# Fitting a nanobody to a PIN domain-containing protein

The site on this PIN domain-containing protein poses a problem of mixed chemistry. Nonpolar side chains lie beside aspartates and exposed backbone, so a binder must cover the oily surface without stripping water from polar groups and leaving them unpaired. All structures and binding effects described here are predictions, and none is measured.

Target sequence: MKLPKKIIIDTNVPINANLANTPDKIPDNMVDCVYNCVAAIQHVITEKGLVIDSGGEIFKEYMHKLSLTGQNGLGNAFVKWVHDHQWSIPDSDRVEITKEGDSYKEFPNHDGLINFDISDRKFIAVANAHPEKPPILQSTDCKWWGWKDALKEVGVSVYFLCPEYVKEKYKEKIGL

Starting nanobody (VHH): EVQLVESGGGLVQAGGSLRLSCVASGITDPLELMAWYRQPPGNERDWVATILKDTTWYADSVKGRFTVSRDNAKNTLYLQMNSLEPEDTATYYCWDHNRRIWGQGTLVTVSS

Predicted starting complex, target first:
């Protein structure tokens, strides 16, 4: 797996990375997914290329889903690392996004994204507003598989860490 | 028919080192996801370390002191334990995810 230096991390990535510290509970179809999620957060910590919003919306979601103690999992350690190092992130990689109703001003206009999940729009808004358009790493949210072409059309790249898992779950979701 | 056998446990003084081995027998497929757990006397089993492909990570209590590695040619998982402390006293178990099996354990006793 080869990742660029600057990346945006969806919350499911560190959540799934935490499964590595309970290996007896990893489902068979999640082993490669956990491996890729662990590798991704190690990569971003090593390269110091995390991209987030300046208003703390992404970090707030990390804190709600993971432990800020940094204990009992690599995903928790990632959130602790973000807490401790976020002010060392370059200003251009702490992207300003502006709430507008249930969405963000920086969320792109596209017919195929009208129903994009409100709770995830901050990740797209950050990617769209950043001049380098860094990719968003996604793990297990299969609905993003259905939106990937619309996102690509507006210049937002999604990197699926768990492609076989999300393809399978997306097929189940649409009845195939 | 597939078994995991741990070895290398014993009595060691605080500050000492031990190397545990976990040999997998009856294996026809590669080892992929494996872990070490430990059960201190009278307590629940605790996770110690995981190896998944070429990636490793550790419980906070052992980070920097313990190193997990493996030799796929020998179907063997290792745990190098350095700077041992009395709280490291436990029975250490090996876990293989592909086969959902535990070893029988090897006792480590760290005296002060």
């Amino acid at each position: 797996m080869k990742l660029p230096k600057k990346i945006i991390i969806d919350t499911n990535v560190p959540i799934n990375a935490n499964l590595a510290n309970t290996p007896d509970k990893i489902p068979d179809n999640m082993v490669d997914c956990v491996y890729n999620c662990v590798a991704a957060i190690q990569h971003v910590i090593t390269e110091k290329g995390l991209v987030i919003d300046s208003g703390g919306e992404i970090f707030k979601e990390y804190m709600h889903k993971l432990s800020l103690t940094g204990q009992n999992g690599l995903g928790n350690a990632f959130v602790k690392w973000v807490h401790d190092h976020q002010w060392s992130i370059p200003d251009s990689d702490r992207v300003e996004i502006t709430k507008e109703g249930d969405s963000y001003k920086e969320f792109p206009n596209h017919d195929g994204l009208i129903n994009f999940d409100i709770s995830d729009r901050k990740f797209i808004a950050v990617a769209n507003a950043h001049p380098e358009k860094p990719p968003i790493l996604q793990s297990t949210d299969c609905k993003w598989w259905g939106w990937k072409d619309a996102l690509k059309e507006v210049g937002v790249s999604v990197y699926f860490l768990c492609p076989e898992y999300v393809k399978e779950k997306y097929k189940e979701k649409i009845g195939l | 028919e597939v078994q995991l056998v741990e070895s290398g446990g014993g009595l060691v003084q605080a500050g000492g080192s031990l190397r545990l081995s976990c040999v997998a027998s009856g294996i026809t497929d590669p080892l992929e996801l494996m872990a070490w757990y430990r059960q201190p006397p009278g307590n629940e089993r605790d996770w110690v370390a995981t190896i998944l492909k070429d990636t490793t990570w550790y419980a906070d209590s052992v980070k920097g002191r313990f190193t997990v590695s493996r030799d796929n040619a020998k179907n063997t998982l290792y745990l190098q334990m350095n700077s041992l402390e009395p709280e490291d006293t436990a029975t250490y178990y090996c876990w293989d995810h592909n086969r959902r099996i535990w070893g029988q354990g090897t006792l480590v006793t760290v005296s002060s």

Numbering runs sequentially along each chain and follows no antibody scheme.

In the starting model, binder Leu33, Ala35, Tyr37, Trp47 and Trp95 surround target Pro23. The binder's second complementarity-determining region, CDR2, lies along the target helix bearing Val31, Asp32, Tyr35 and Val38, while CDR3 meets the target loop from Ile26 to Asp28. Each variant is made from the running best and compared with it.

## CDR1 and CDR2 against the target helices

The first variant changes binder leucine 33 to arginine, and the predicted verdict is strongly detrimental. Leucine rests against target Pro23 and Val31, whereas the arginine variant cannot be placed reliably on the target. A long, charged side chain probably suits this nonpolar patch poorly. The starting design remains the running best.

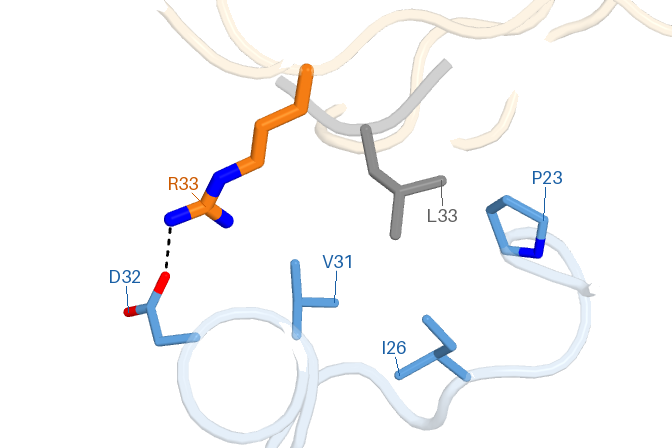
Binder leucine 33 to arginine, with the old side chain in gray, the new one in orange, and target Pro23, Ile26, Val31 and Asp32 in blue. Here and below, any dashes link polar atoms that lie close in one sampled model; the discussion ignores those that don't recur across predictions.

Changing binder lysine 53 to glutamine and tryptophan 57 to phenylalanine brings a predicted loss in complex formation. Originally, Lys53 forms a salt bridge with target Asp32 and leans on Tyr35, while Trp57 touches target Ala20 and Val38 and hydrogen-bonds to the Ala20 backbone. The variant docks differently, with binder Gln53 at target Thr46 and binder Phe57 at target Ala77. Losing the salt bridge may unsettle the original arrangement, but this pair cannot separate the two effects.

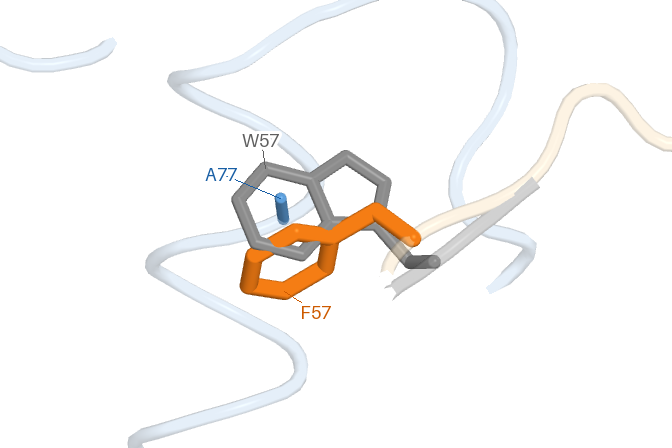
Binder tryptophan 57 to phenylalanine near target Ala77, with the old binder laid onto the new pose.

With binder threonine 55 changed to aspartate, predicted binding strength is far lower than for the running best. Threonine only grazes target Tyr35, and the variant has no dependable binding geometry. So slight a contact hardly explains the loss, although a short carboxylate may be costly to bury beside this helix.

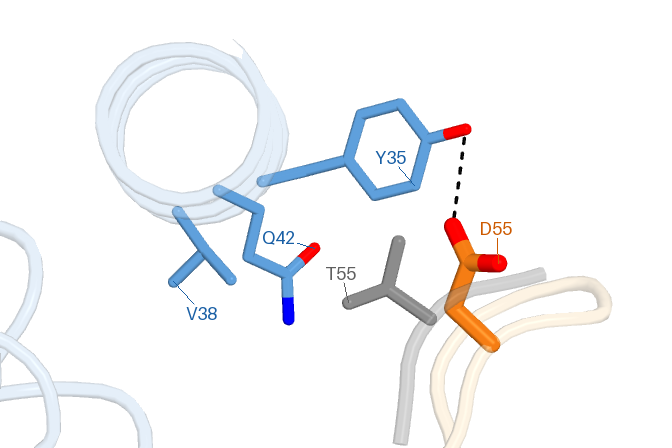
Binder threonine 55 to aspartate beside target Tyr35, Val38 and Gln42.

In this binder, leucine 33 to isoleucine sharply reduces predicted binding. The leucine's contacts with target Pro23 and Val31 give way to an uncertain complex. Isoleucine matches leucine in size but branches closer to the backbone, which suggests that shape matters here as well as hydrophobicity.

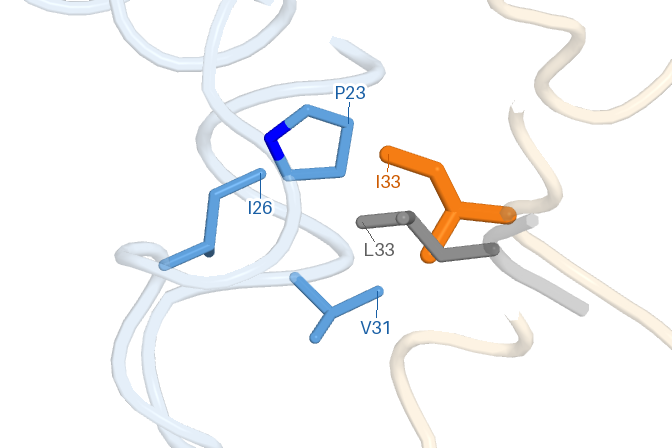
Binder leucine 33 to isoleucine beside target Pro23, Ile26 and Val31.

Swap binder glutamate 32 to valine and leucine 52 to tryptophan, and the expected result is a much weaker binder. Glu32 has no lasting partner, while Leu52 sits against target Val31 and Tyr35. No credible docking emerges afterward. The bulky indole may crowd the helix, though the valine could also contribute.

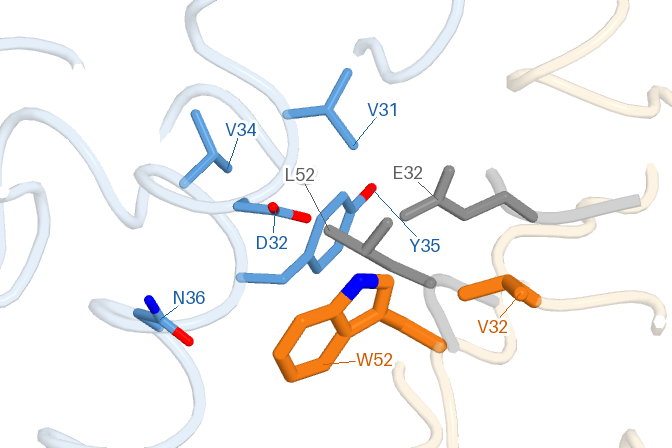
Binder leucine 52 to tryptophan and glutamate 32 to valine, with target Val31, Asp32, Val34 and Tyr35.

## CDR3 and the neighboring binder loops

Owing to binder alanine 35 to tyrosine and arginine 100 to phenylalanine, the modelled complex weakens greatly. Ala35 fits against target Pro23, and Arg100 pairs with target Asp28 while hydrogen-bonding to the backbone of Asp24 and Ile26. The variant's position is unresolved. Either substitution could be responsible, since tyrosine demands much more room and phenylalanine can supply none of arginine's polar bonds.

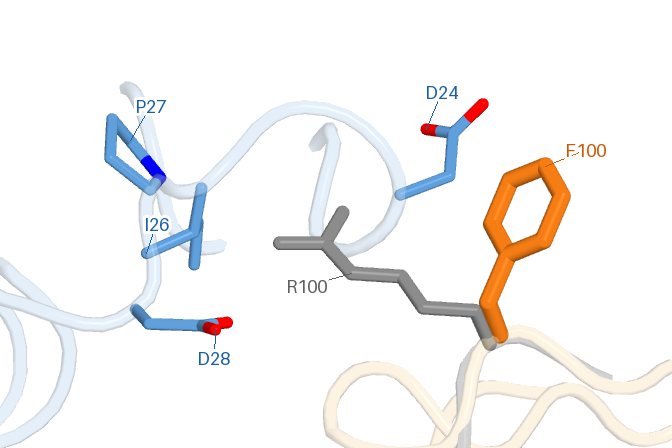
Binder arginine 100 to phenylalanine near target Asp24, Ile26, Pro27 and Asp28, with the variant laid onto the earlier design's pose.

For binder aspartate 29 to serine with glutamate 32 to glycine, the computed verdict is inconsequential. Neither position holds a steady target contact before or after. Elsewhere, binder His97 gains contact with target Val31, and binder Thr50 loses its hydrogen bond to the target Ala20 backbone. The two acidic side chains appear dispensable, but the substitutions offer no clear gain and are not kept.

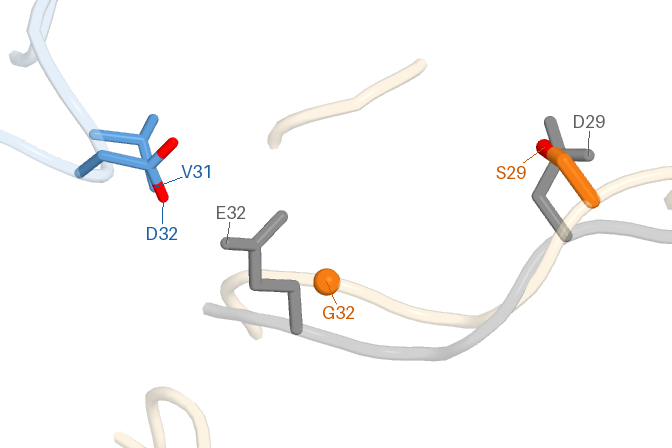
Binder glutamate 32 to glycine and aspartate 29 to serine, with target Val31 and Asp32.

The predicted consequence of binder histidine 97 to asparagine is a large loss. Histidine hydrogen-bonds to the backbone of target Ile26 and nestles against Ile26 and Asp28. With asparagine, the binder finds no convincing placement. An amide can also form hydrogen bonds, so the ring's reach and flat surface are probably what is missed.

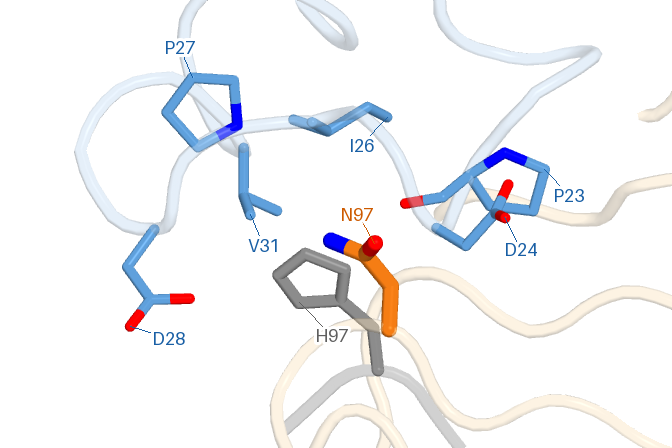
Binder histidine 97 to asparagine among target Pro23, Asp24, Ile26, Pro27, Asp28 and Val31.

With binder leucine 52 to phenylalanine and arginine 100 to threonine, modelled binding strength is far below that of the running best. The pair alters both the nonpolar contact with target Val31 and Tyr35 and the polar network around target Asp28, leaving no trustworthy structure. Threonine cannot form a salt bridge, but its share of the loss is unknown.

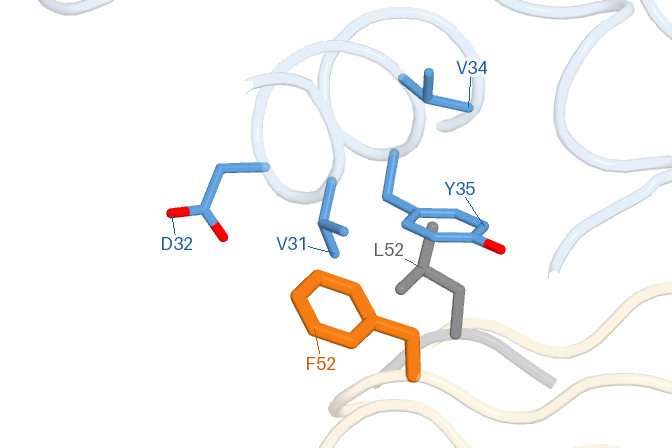
Binder leucine 52 to phenylalanine beside target Val31, Asp32, Val34 and Tyr35.

In this binder, leucine 33 to arginine together with threonine 50 to arginine greatly reduces predicted binding. Beforehand, Leu33 covers target Pro23 and Val31, and Thr50 hydrogen-bonds to the target Ala20 backbone. Afterward, the interface is ill defined. Because Arg33 is already damaging alone, the result says little about position 50. The starting design is still the running best.

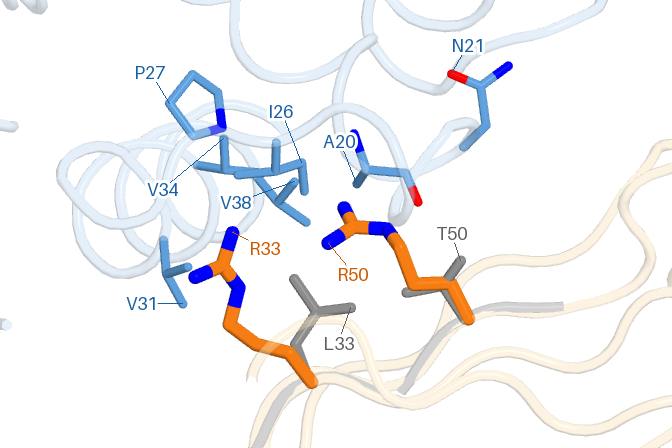
Binder threonine 50 to arginine and leucine 33 to arginine near target Ala20, Asn21, Ile26 and Val31, with the variant laid onto the earlier design's pose.

## Around target Tyr35 and the nearby aspartates

Swap binder threonine 55 to lysine, and the nanobody is predicted to become a stronger binder. Where threonine merely brushes target Tyr35, lysine lies along Tyr35 and Ala39 and hydrogen-bonds to Gln42. Its long hydrocarbon stem and terminal amine seem to offer reach and chemistry that threonine and aspartate lack. Although binder Thr50 loses its bond to the target Ala20 backbone, this variant becomes the running best.

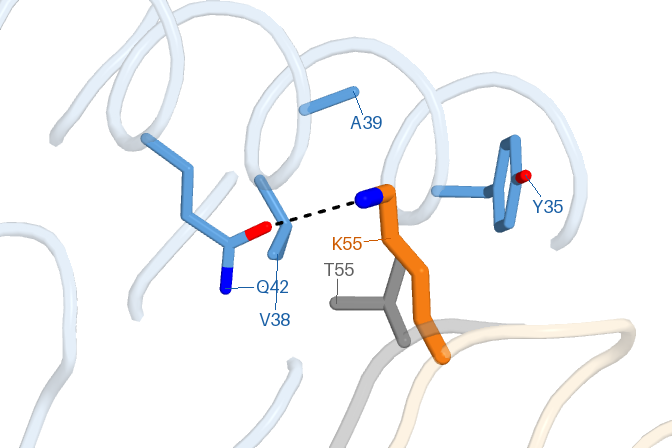
Binder threonine 55 to lysine beside target Tyr35, Val38, Ala39 and Gln42.

Owing to binder leucine 33 to isoleucine and leucine 52 to phenylalanine, the predicted complex weakens severely. Both leucines touch target Val31 in the running best, and Leu52 also meets target Tyr35. The variant adopts no well-defined orientation. This agrees with the earlier result for Ile33 alone, without isolating the effect of Phe52.

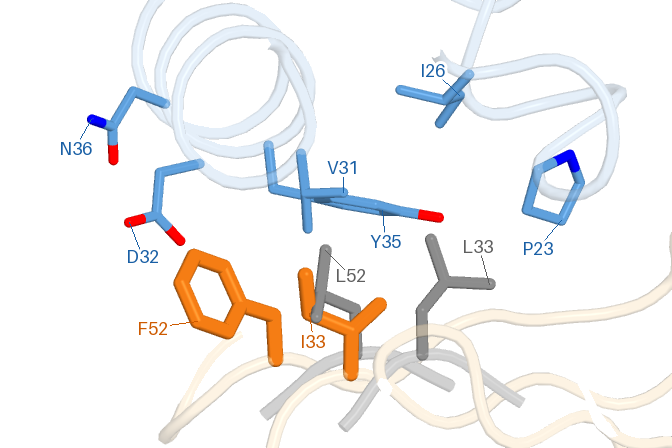
Binder leucine 52 to phenylalanine and leucine 33 to isoleucine, with target Pro23, Ile26, Val31 and Tyr35.

For binder threonine 50 to methionine with arginine 100 to threonine, the computed verdict is strongly detrimental. Thr50 now only skims target Ala20 and Pro23, while Arg100 retains its backbone hydrogen bonds and its salt bridge to target Asp28. The new contacts cannot be assigned with confidence. Loss of the positive charge is a plausible cause, as is crowding by methionine.

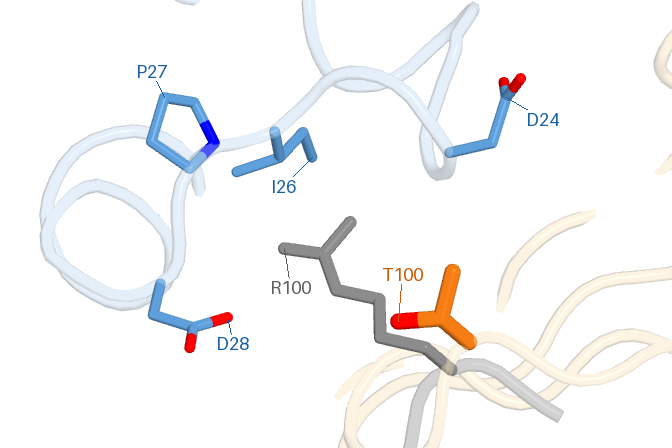
Binder arginine 100 to threonine beside target Asp24, Ile26, Pro27 and Asp28.

Binder leucine 52 to phenylalanine, made alone, brings a large predicted loss. The ring keeps leucine's contacts with target Val31 and Tyr35 and adds Asp32, but binder Lys55 loses touch with target Ala39. The larger side chain may hold CDR2 in a poorer position against the helix. An added contact is therefore no guarantee of a better fit.

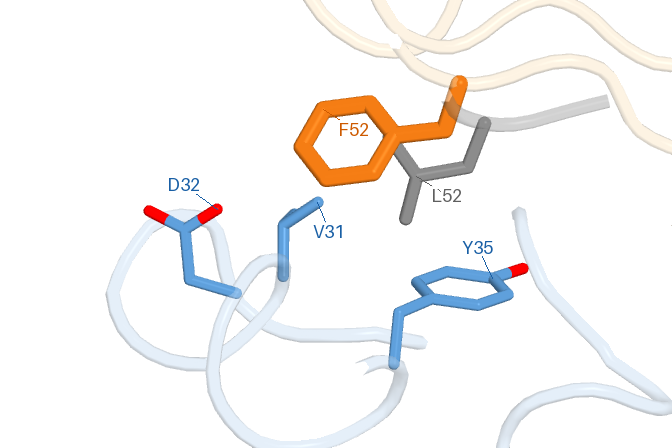
Binder leucine 52 to phenylalanine beside target Val31, Asp32 and Tyr35.

With binder lysine 53 to arginine and arginine 100 to lysine, predicted binding strength is higher than for the running best. Arg53 preserves the salt bridge to target Asp32 and the contact with Tyr35. Lys100 keeps the bridge to target Asp28 but gives up the backbone hydrogen bonds. Binder Thr50 regains its bond to target Ala20, while binder Glu32 comes close to the like charge of target Asp32.

These mixed changes do not clearly explain the gain, and neither substitution can be credited alone. Both conserve positive charge, and both join Lys55 in the new running best.

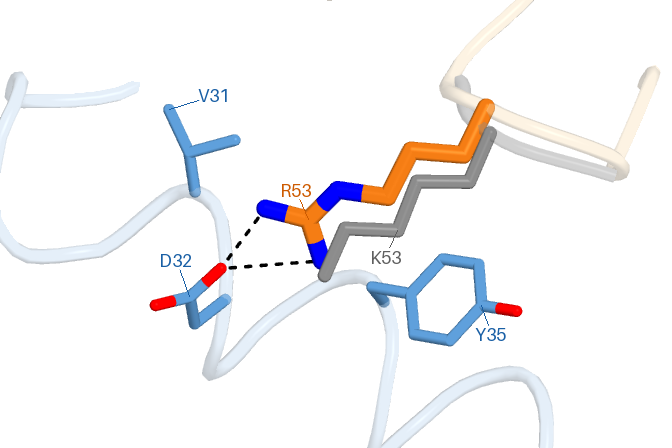
Binder lysine 53 to arginine beside target Val31, Asp32 and Tyr35.

## The patch at target Ala20 and Val38

In this binder, tryptophan 57 to phenylalanine boosts predicted binding. The smaller ring stays against target Ala20 and Val38 and lets go of Leu74. Binder Lys55 now reaches target Val38, and binder Asp60 reaches target Gln71, while packing is lost between binder Leu52 and target Val31 and between binder His97 and target Ile26. Less bulk may let the interface settle more comfortably, and Phe57 is carried forward.

The same substitution fares worse when paired with Gln53. That casts suspicion on the glutamine, although the two backgrounds also differ elsewhere.

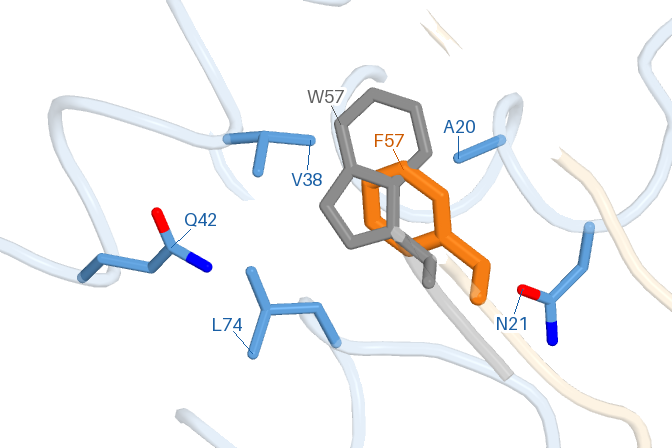
Binder tryptophan 57 to phenylalanine among target Ala20, Asn21, Val38, Gln42 and Leu74.

Swap binder phenylalanine 57 to leucine, and the variant is expected to bind much like the running best. Leucine covers target Ala20 and Val38 and also reaches Leu74. Binder Leu52 gains contact with target Val34, while binder Thr50 parts from target Pro23. An aromatic ring thus seems unnecessary here, but with no clear gain, Phe57 stays.

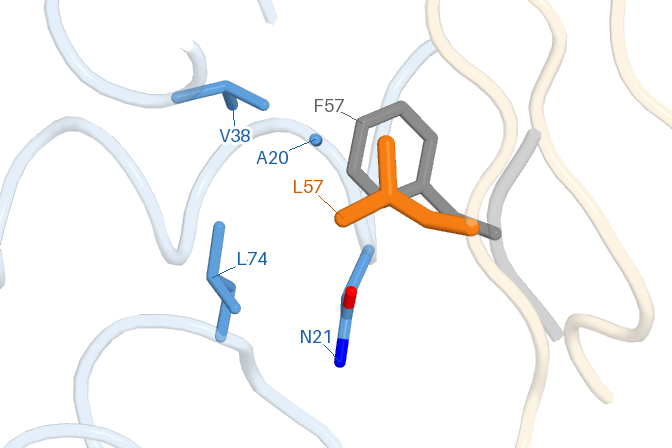
Binder phenylalanine 57 to leucine beside target Ala20, Asn21, Val38 and Leu74.

## The whole interface

The best design overall carries lysine 53 to arginine, threonine 55 to lysine, tryptophan 57 to phenylalanine and arginine 100 to lysine. It is predicted to bind far better than the starting nanobody, and its interface is modelled with confidence.

Final sequence: EVQLVESGGGLVQAGGSLRLSCVASGITDPLELMAWYRQPPGNERDWVATILRDKTFYADSVKGRFTVSRDNAKNTLYLQMNSLEPEDTATYYCWDHNRKIWGQGTLVTVSS

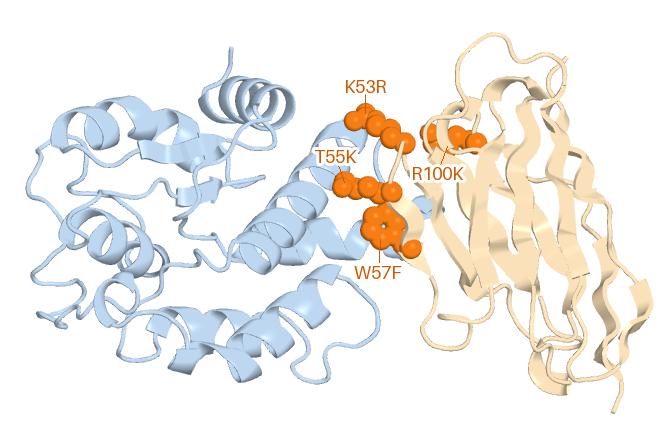
The whole final complex, with the target in pale blue, the binder in pale orange and the side chains that differ from the start as orange spheres.

The predictions favor a closely fitted nonpolar center, with binder Leu33 against target Val31 and binder Leu52 against target Tyr35. Binder Ala35, Tyr37, Trp47 and Thr50 enclose target Pro23, and binder Tyr37 and Trp95 meet target Asp24, although none of these five is varied alone.

Around that center, they favor positive side chains at binder positions 53 and 100, facing target Asp32 and Asp28, and histidine at binder position 97 to bond with the target Ile26 backbone. Binder position 55 does best with lysine, long enough to cross the helix surface to target Gln42. Binder position 57 prefers a medium-sized hydrophobic residue, phenylalanine or leucine, over target Ala20 and Val38.

The binder substitutions that the predictions most clearly advise against are arginine or isoleucine at 33, phenylalanine at 52, aspartate at 55 and asparagine at 97. Tryptophan at 52 and removal of the charge at 53 or 100 also look unfavorable, though that evidence comes only from paired substitutions.